# Nanobody variants against ribosomal protein bL21

The target is large ribosomal subunit protein bL21 from Acidobacteriota: MTDYAIVQHGGKQYRVSPGDELNVERTERDLKAGDPLTFDHVMLISQGDDLRVGMPVVEGALVKTQVVNAHRGEKIIVFKKKRRKGYKRTQGHRQDYYRVRVESIEA

The starting nanobody, numbered sequentially rather than by an antibody scheme: QLQLVESGGGLVQAGGSMRLSCAASGFSSDYVGGWHRQAPGKQRELVAKIFLRRTDYDDSVKGRFTISRDNTKNTVYLQMNSLKVEDTAVYYCAAAEFVNGRIDMYWGQGTQVTVSS

Predicted structure:
Amino acid sequence: MTDYAIVQHGGKQYRVSPGDELNVERTERDLKAGDPLTFDHVMLISQGDDLRVGMPVVEGALVKTQVVNAHRGEKIIVFKKKRRKGYKRTQGHRQDYYRVRVESIEA
Amino acid sequence: QLQLVESGGGLVQAGGSMRLSCAASGFSSDYVGGWHRQAPGKQRELVAKIFLRRTDYDDSVKGRFTISRDNTKNTVYLQMNSLKVEDTAVYYCAAAEFVNGRIDMYWGQGTQVTVSS
Repeated sequence: MTDYAIVQHGGKQYRVSPGDELNVERTERDLKAGDPLTFDHVMLISQGDDLRVGMPVVEGALVKTQVVNAHRGEKIIVFKKKRRKGYKRTQGHRQDYYRVRVESIEA
Repeated sequence: QLQLVESGGGLVQAGGSMRLSCAASGFSSDYVGGWHRQAPGKQRELVAKIFLRRTDYDDSVKGRFTISRDNTKNTVYLQMNSLKVEDTAVYYCAAAEFVNGRIDMYWGQGTQVTVSS
């Protein structure tokens, strides 16, 4: 029964409802806590008995969120061994995301 | 194997009518059926869609185009009346399917509609 939307953001789809907190990929410039972040590629909206599905998006639909904080993802360490004897090299990769709180689904 | 097959395109004089058909096969759930069009030098745009008997139209075609669906044939139709030269485009059948929490889009190969003055 809970209202929800499916949104496309940063190459991923997220199911979101008002009041949810979730991590989303950073596709925007540096945002900070309290800043708005709006999902404008809304693929599906379920509100009460009403289900709308886009092709690809539900026209005019938005999901408004507020940034709670900016995260750096867990560091993924990739060990590479070079041909030189005794040489080891550690490389780290991070995925950055925002923690957001969903405020509203507007259609 | 999921497939969308368009038919019905061609040449028609301005003011005329034409009906496009889109036969769908291999879909295992309800899907949103729709038509997009792309005129030369323009971006592909949604023309009409239908889901669970709800229809939605681009403003430029309201009152002239009608989308409908025959569930027994799994076919979506676009009836185009009062055609204008600006309706000339490649028309693509499209389907959007909601499965396992994801929305996936499928496209036909397109059919040319040419409206001559």

All structures and binding changes described here are computational predictions, not experimental observations.

Design 1. Changing valine 32 to alanine in CDR1 likely strengthens engagement with the target. Valine lies against target Val53 and Met55, whereas alanine keeps only Val53, and binder Arg54 now rests against target Arg52 despite their like charges. These contacts do not readily explain the gain, though a smaller residue may ease crowding. This design becomes the parent.

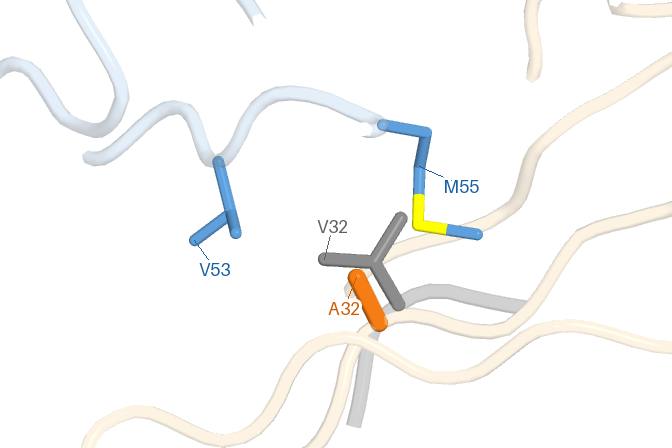
Valine 32 to alanine, with the old side chain in gray, the new one in orange, and target Val53 and Met55 in blue. Here and below, any dashes link polar atoms that lie close in one sampled model; the text follows the consensus of the predictions, so the two can differ.

Design 2. The binder bearing alanine 32 to aspartate, alanine 95 to phenylalanine and arginine 102 to isoleucine is predicted to engage far less tightly than the parent. No reliable binding geometry emerges. A charge beside target Val53 or a bulky ring near target Met55 could be responsible, but the edits cannot be separated.

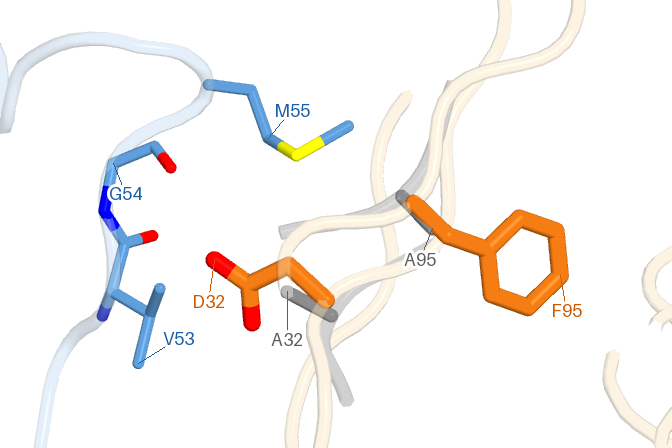
Alanine 32 to aspartate and alanine 95 to phenylalanine, laid onto the parent's pose beside target Val53, Gly54 and Met55.

Design 3. The variant with alanine 32 to asparagine, phenylalanine 51 to isoleucine and arginine 54 to tyrosine is expected to bind far worse. It cannot be placed with confidence. The edits remove the parent's ring against target Leu51 and Val53 and its salt bridge to target Asp50, and put an amide at a nonpolar contact. Any of these might contribute.

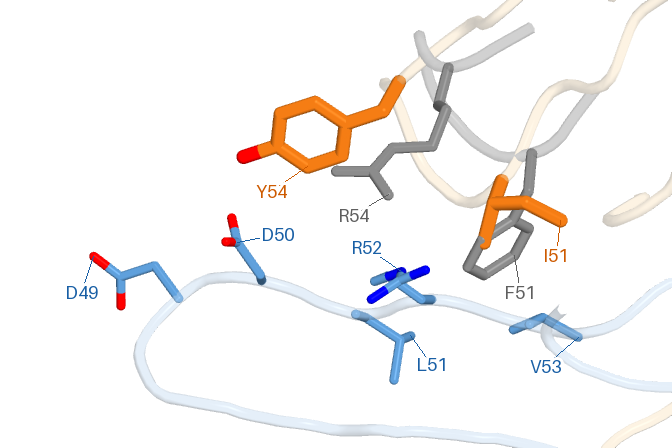
Phenylalanine 51 to isoleucine and arginine 54 to tyrosine, with target Asp49 through Val53.

Design 4. The predicted effect of isoleucine 103 to leucine in CDR3 is a reduction in binding. Leucine keeps the backbone hydrogen bond to target Gln13 and the contact with Met43, but loses Leu44. Although binder Lys49 gains a hydrogen bond to the target's Val53 backbone, the shifted branch point seems to fit this hydrophobic patch less well.

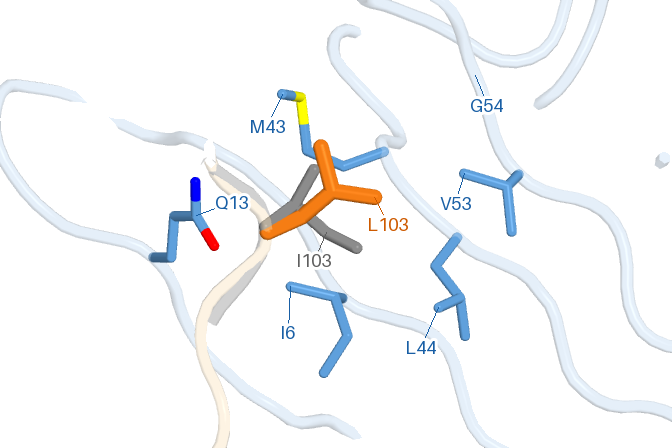
Isoleucine 103 to leucine, with target residues including Gln13, Met43 and Leu44.

Design 5. With phenylalanine 51 to alanine in CDR2, engagement likely fades. The ring spans target Leu51 and Val53, while the methyl group reaches only Val53. New contacts elsewhere, including binder Leu52 against target Leu51, apparently cannot replace the lost aromatic surface.

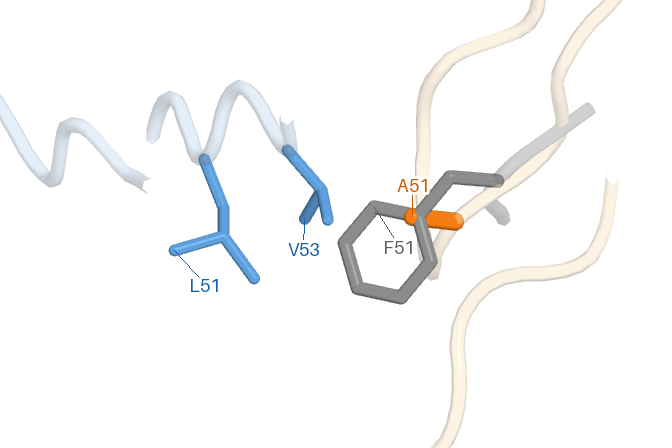
Phenylalanine 51 to alanine, beside target Leu51 and Val53.

Design 6. The binder bearing phenylalanine 51 to methionine is modelled as engaging less tightly than the parent. Methionine still meets target Leu51 and Val53, so reaching both is not sufficient. A flat, rigid ring may cover them better than a flexible chain does.

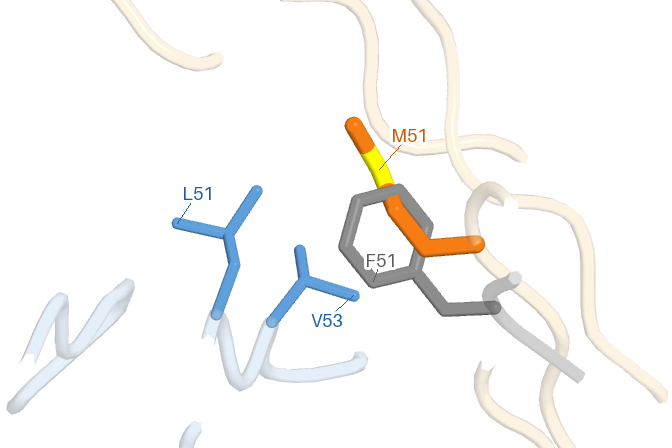
Phenylalanine 51 to methionine, beside target Leu51 and Val53.

Design 7. The alanine 96 to methionine variant is predicted to bind about as well as the parent. Alanine only grazes target Val53, Gly54 and Met55, while methionine settles against them and extends to Met43 and Pro56. The cost of ordering a long side chain may cancel the extra packing, and the edit is not kept.

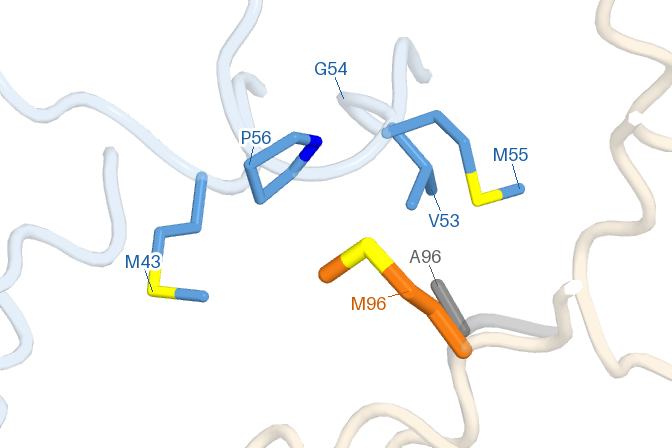
Alanine 96 to methionine, with target Met43 and Val53 through Pro56.

Design 8. The computed effect of phenylalanine 51 to leucine is weaker binding. Leucine retains target Leu51 and Val53, and contacts even appear elsewhere, such as binder Ile103 against target Ile6. Taken with alanine and methionine, this suggests that the ring's shape matters beyond simple hydrophobicity.

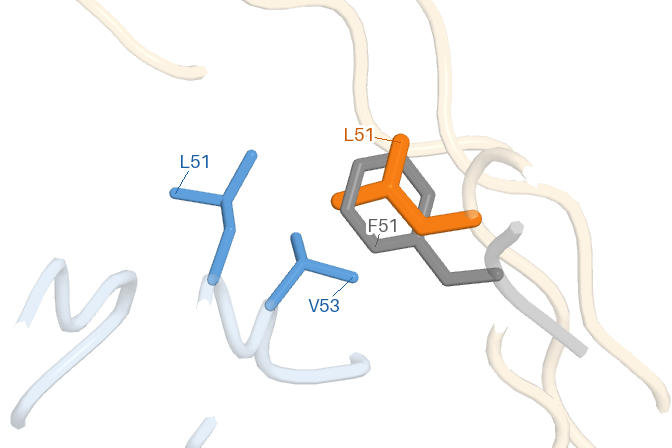
Phenylalanine 51 to leucine, beside target Leu51 and Val53.

Design 9. With alanine 32 to tryptophan, arginine 54 to glutamine and alanine 95 to arginine, engagement likely falls sharply. There is no dependable complex to inspect. In the parent, Ala32 touches target Val53 and Ala95 skims target Met55, so crowding by the much larger replacements is plausible, though unproven.

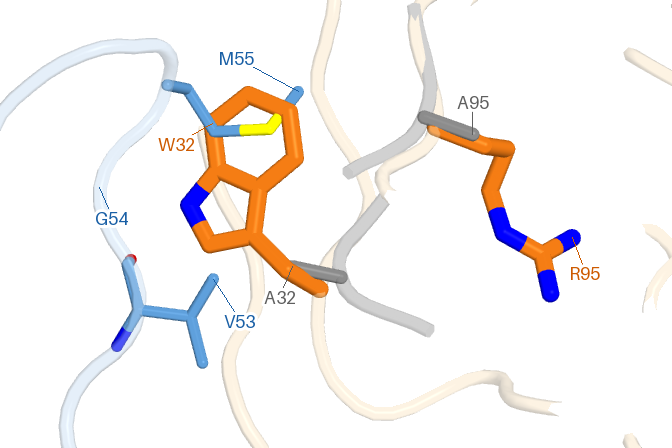
Alanine 32 to tryptophan and alanine 95 to arginine, laid onto the parent's pose beside target Val53, Gly54 and Met55.

Design 10. The binder bearing phenylalanine 98 to tyrosine is expected to engage about as tightly as the parent. Either ring rests on target Ile6 and Leu44, and the added hydroxyl finds no evident partner. The parent keeps Phe98.

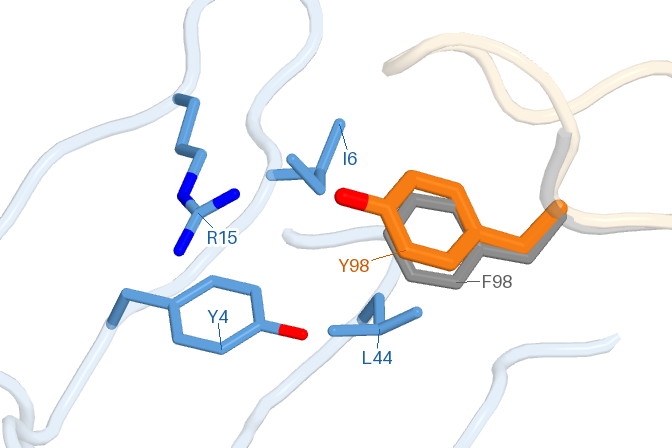
Phenylalanine 98 to tyrosine, with target Tyr4, Ile6, Arg15 and Leu44.

Design 11. The variant with alanine 32 to valine, glycine 33 to isoleucine and alanine 96 to glutamine is predicted to bind far worse. Its position on the target is uncertain. Each edit enlarges a small residue facing target Val53 through Met55. Valine 32 is already disfavored on its own, but how much the others add is unknown.

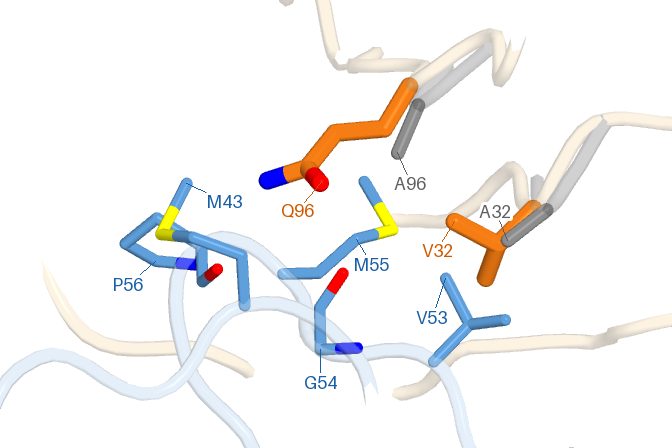
Alanine 96 to glutamine and alanine 32 to valine, with target Met43 and Val53 through Pro56.

Design 12. The predicted effect of leucine 52 to arginine in CDR2 is an improvement in binding. Leucine has no persistent contact with the target, and arginine only brushes target Leu51, so the contacts leave the gain unexplained. This design becomes the parent, carrying Ala32 and Arg52.

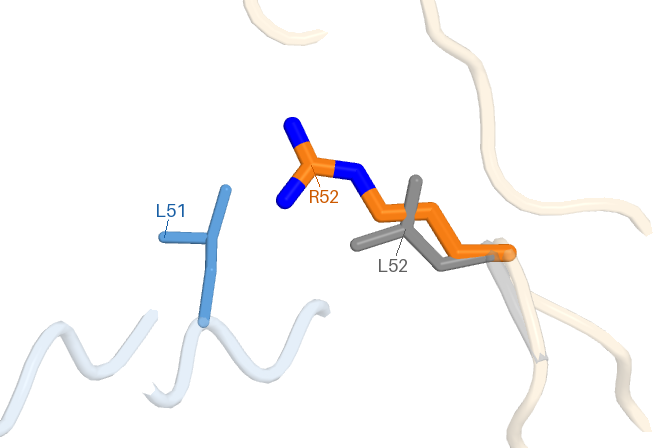
Leucine 52 to arginine, near target Leu51.

Design 13. With arginine 54 to tryptophan, engagement likely weakens. Arginine forms a salt bridge with target Asp50 while lying against the like-charged target Arg52. Tryptophan trades these for contact with target Leu51, and its bulky ring may be poorly suited to this charged stretch of strand.

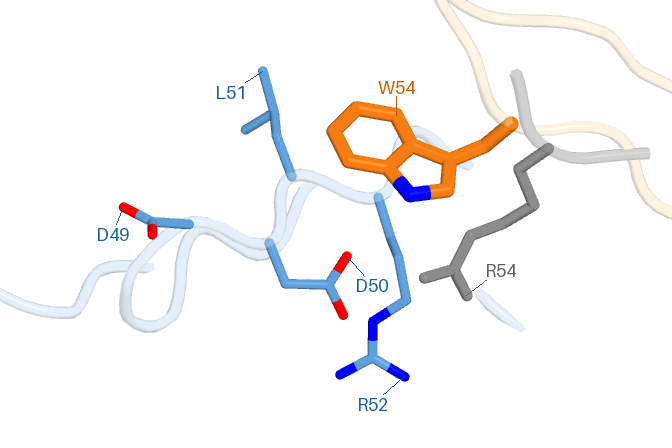
Arginine 54 to tryptophan, with target Asp49 through Arg52.

Design 14. The binder bearing arginine 54 to tyrosine, isoleucine 103 to serine and methionine 105 to asparagine is computed to engage far less tightly than the parent. It finds no convincing placement. In the parent, Ile103 covers target Ile6, Met43 and Leu44, and Met105 covers target Met55 and Pro56. Shorter polar residues probably forfeit much of that packing, although the tyrosine may also contribute.

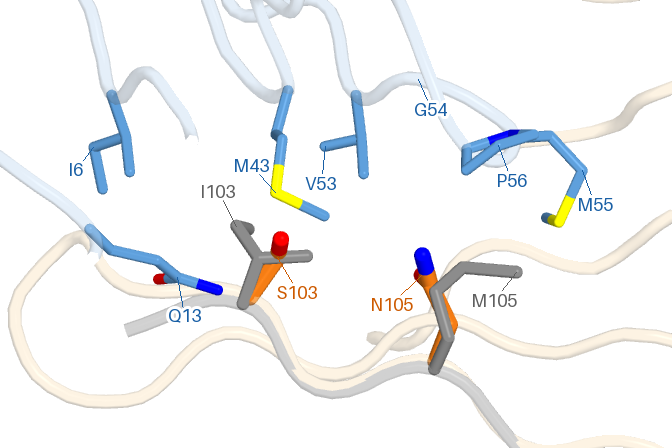
Isoleucine 103 to serine and methionine 105 to asparagine, laid onto the parent's pose near target Ile6, Met43, Met55 and Pro56.

Design 15. The arginine 54 to aspartate variant is expected to bind about as well as the parent. Aspartate makes no lasting target contact, losing both the attraction to target Asp50 and the repulsion from target Arg52. These may roughly cancel, leaving arginine with little net value here. The edit is not carried forward.

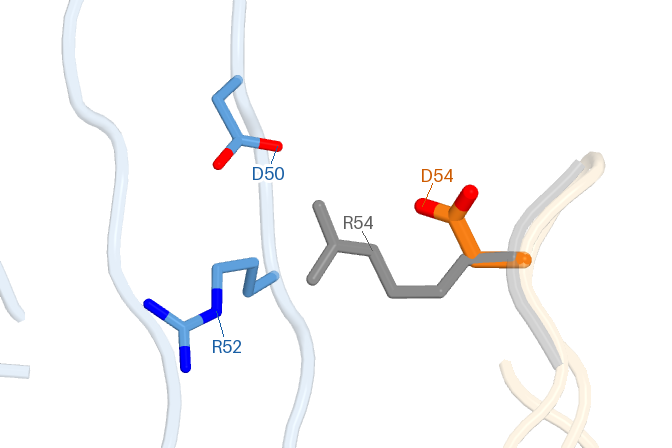
Arginine 54 to aspartate, with target Asp50 and Arg52.

Design 16. The modelled effect of arginine 54 to glutamine, glycine 101 to aspartate and isoleucine 103 to tyrosine is an improvement in binding. Neutral Gln54 replaces the mixed charge contacts with a hydrogen bond to the target's Leu51 backbone. Asp101 forms a salt bridge with target Arg15, where glycine only skirted target Ile6 and Gln13. Tyr103 gives up target Ile6 but keeps Gln13, Met43 and Leu44, extends over Val53 and Gly54, and hydrogen bonds to the Gly54 backbone. No edit can be credited alone, and all three pass into the new parent.

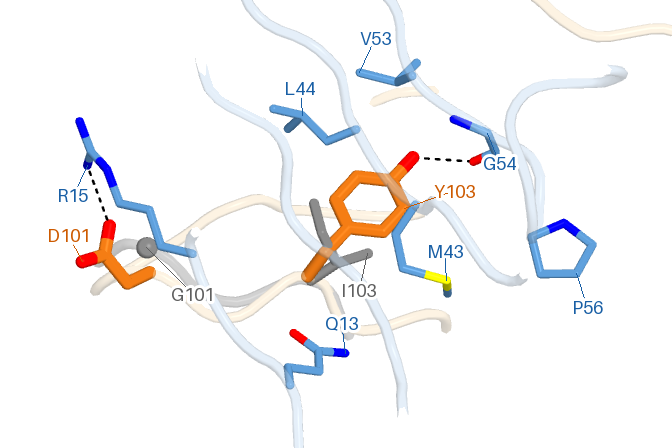
Isoleucine 103 to tyrosine and glycine 101 to aspartate, with target residues including Gln13, Arg15, Met43, Leu44 and Gly54.

Design 17. With glycine 34 to methionine in CDR1, engagement likely drops steeply. Glycine scarcely meets target Met55, whereas methionine presses against it. Meanwhile binder His36 loses its hydrogen bond to the Met55 backbone, and binder Met105 loses target Met55 and Pro56. The new side chain appears to occupy space the target's loop needs to seat properly.

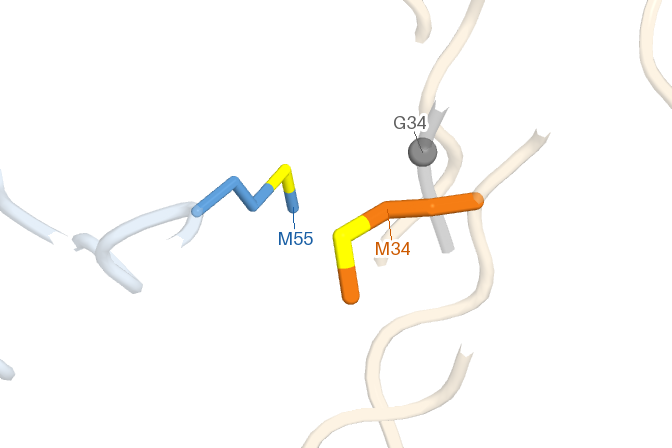
Glycine 34 to methionine, beside target Met55.

Design 18. The binder bearing aspartate 101 to glutamine is predicted to engage about as tightly as the parent. The salt bridge to target Arg15 gives way to glancing contact with target Gln13 and Arg15. That bridge therefore seems dispensable, which points toward Gln54, Tyr103 or both as the source of the gain in design 16. The parent keeps Asp101.

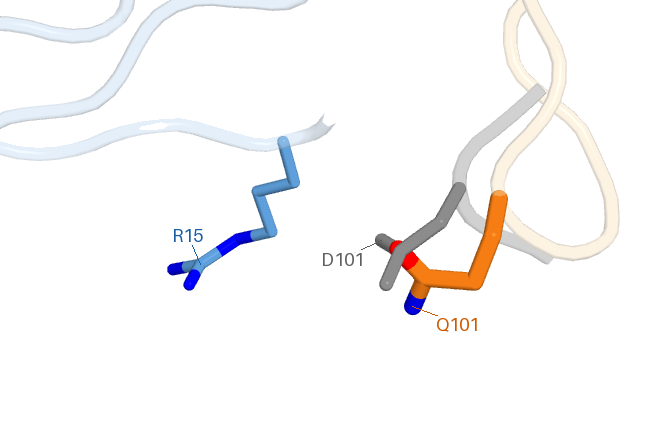
Aspartate 101 to glutamine, beside target Arg15.

The best overall is design 16, which carries valine 32 to alanine, leucine 52 to arginine, arginine 54 to glutamine, glycine 101 to aspartate and isoleucine 103 to tyrosine. It is predicted to bind far better than the start, with moderate confidence in the modelled interface.

Its sequence is: QLQLVESGGGLVQAGGSMRLSCAASGFSSDYAGGWHRQAPGKQRELVAKIFRRQTDYDDSVKGRFTISRDNTKNTVYLQMNSLKVEDTAVYYCAAAEFVNDRYDMYWGQGTQVTVSS

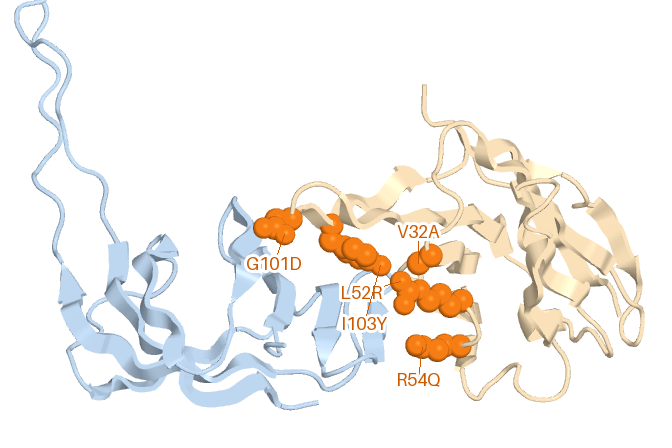
The whole final complex, with the target in pale blue, the binder in pale orange and side chains that differ from the start as orange spheres.

The predictions favor a binder that covers the target's hydrophobic strands and adjoining loop. That means phenylalanine at 51 against target Leu51 and Val53, phenylalanine or tyrosine at 98 against target Ile6 and Leu44, and, in the best design, Tyr103 across target Met43 and Leu44 and Met105 over target Met55 and Pro56. Binder His36, Lys49, Gln54 and Tyr103 secure this packing with hydrogen bonds to the target backbone. Arginine is favored over leucine at binder position 52 for unclear reasons, while salt bridges from 54 and 101 appear optional. The predictions also favor keeping binder positions 32 and 34 small, and argue against aliphatic replacements at 51, tryptophan at 54, leucine at 103, and combinations that crowd the target's Val53 to Met55 segment or strip away its nonpolar partners.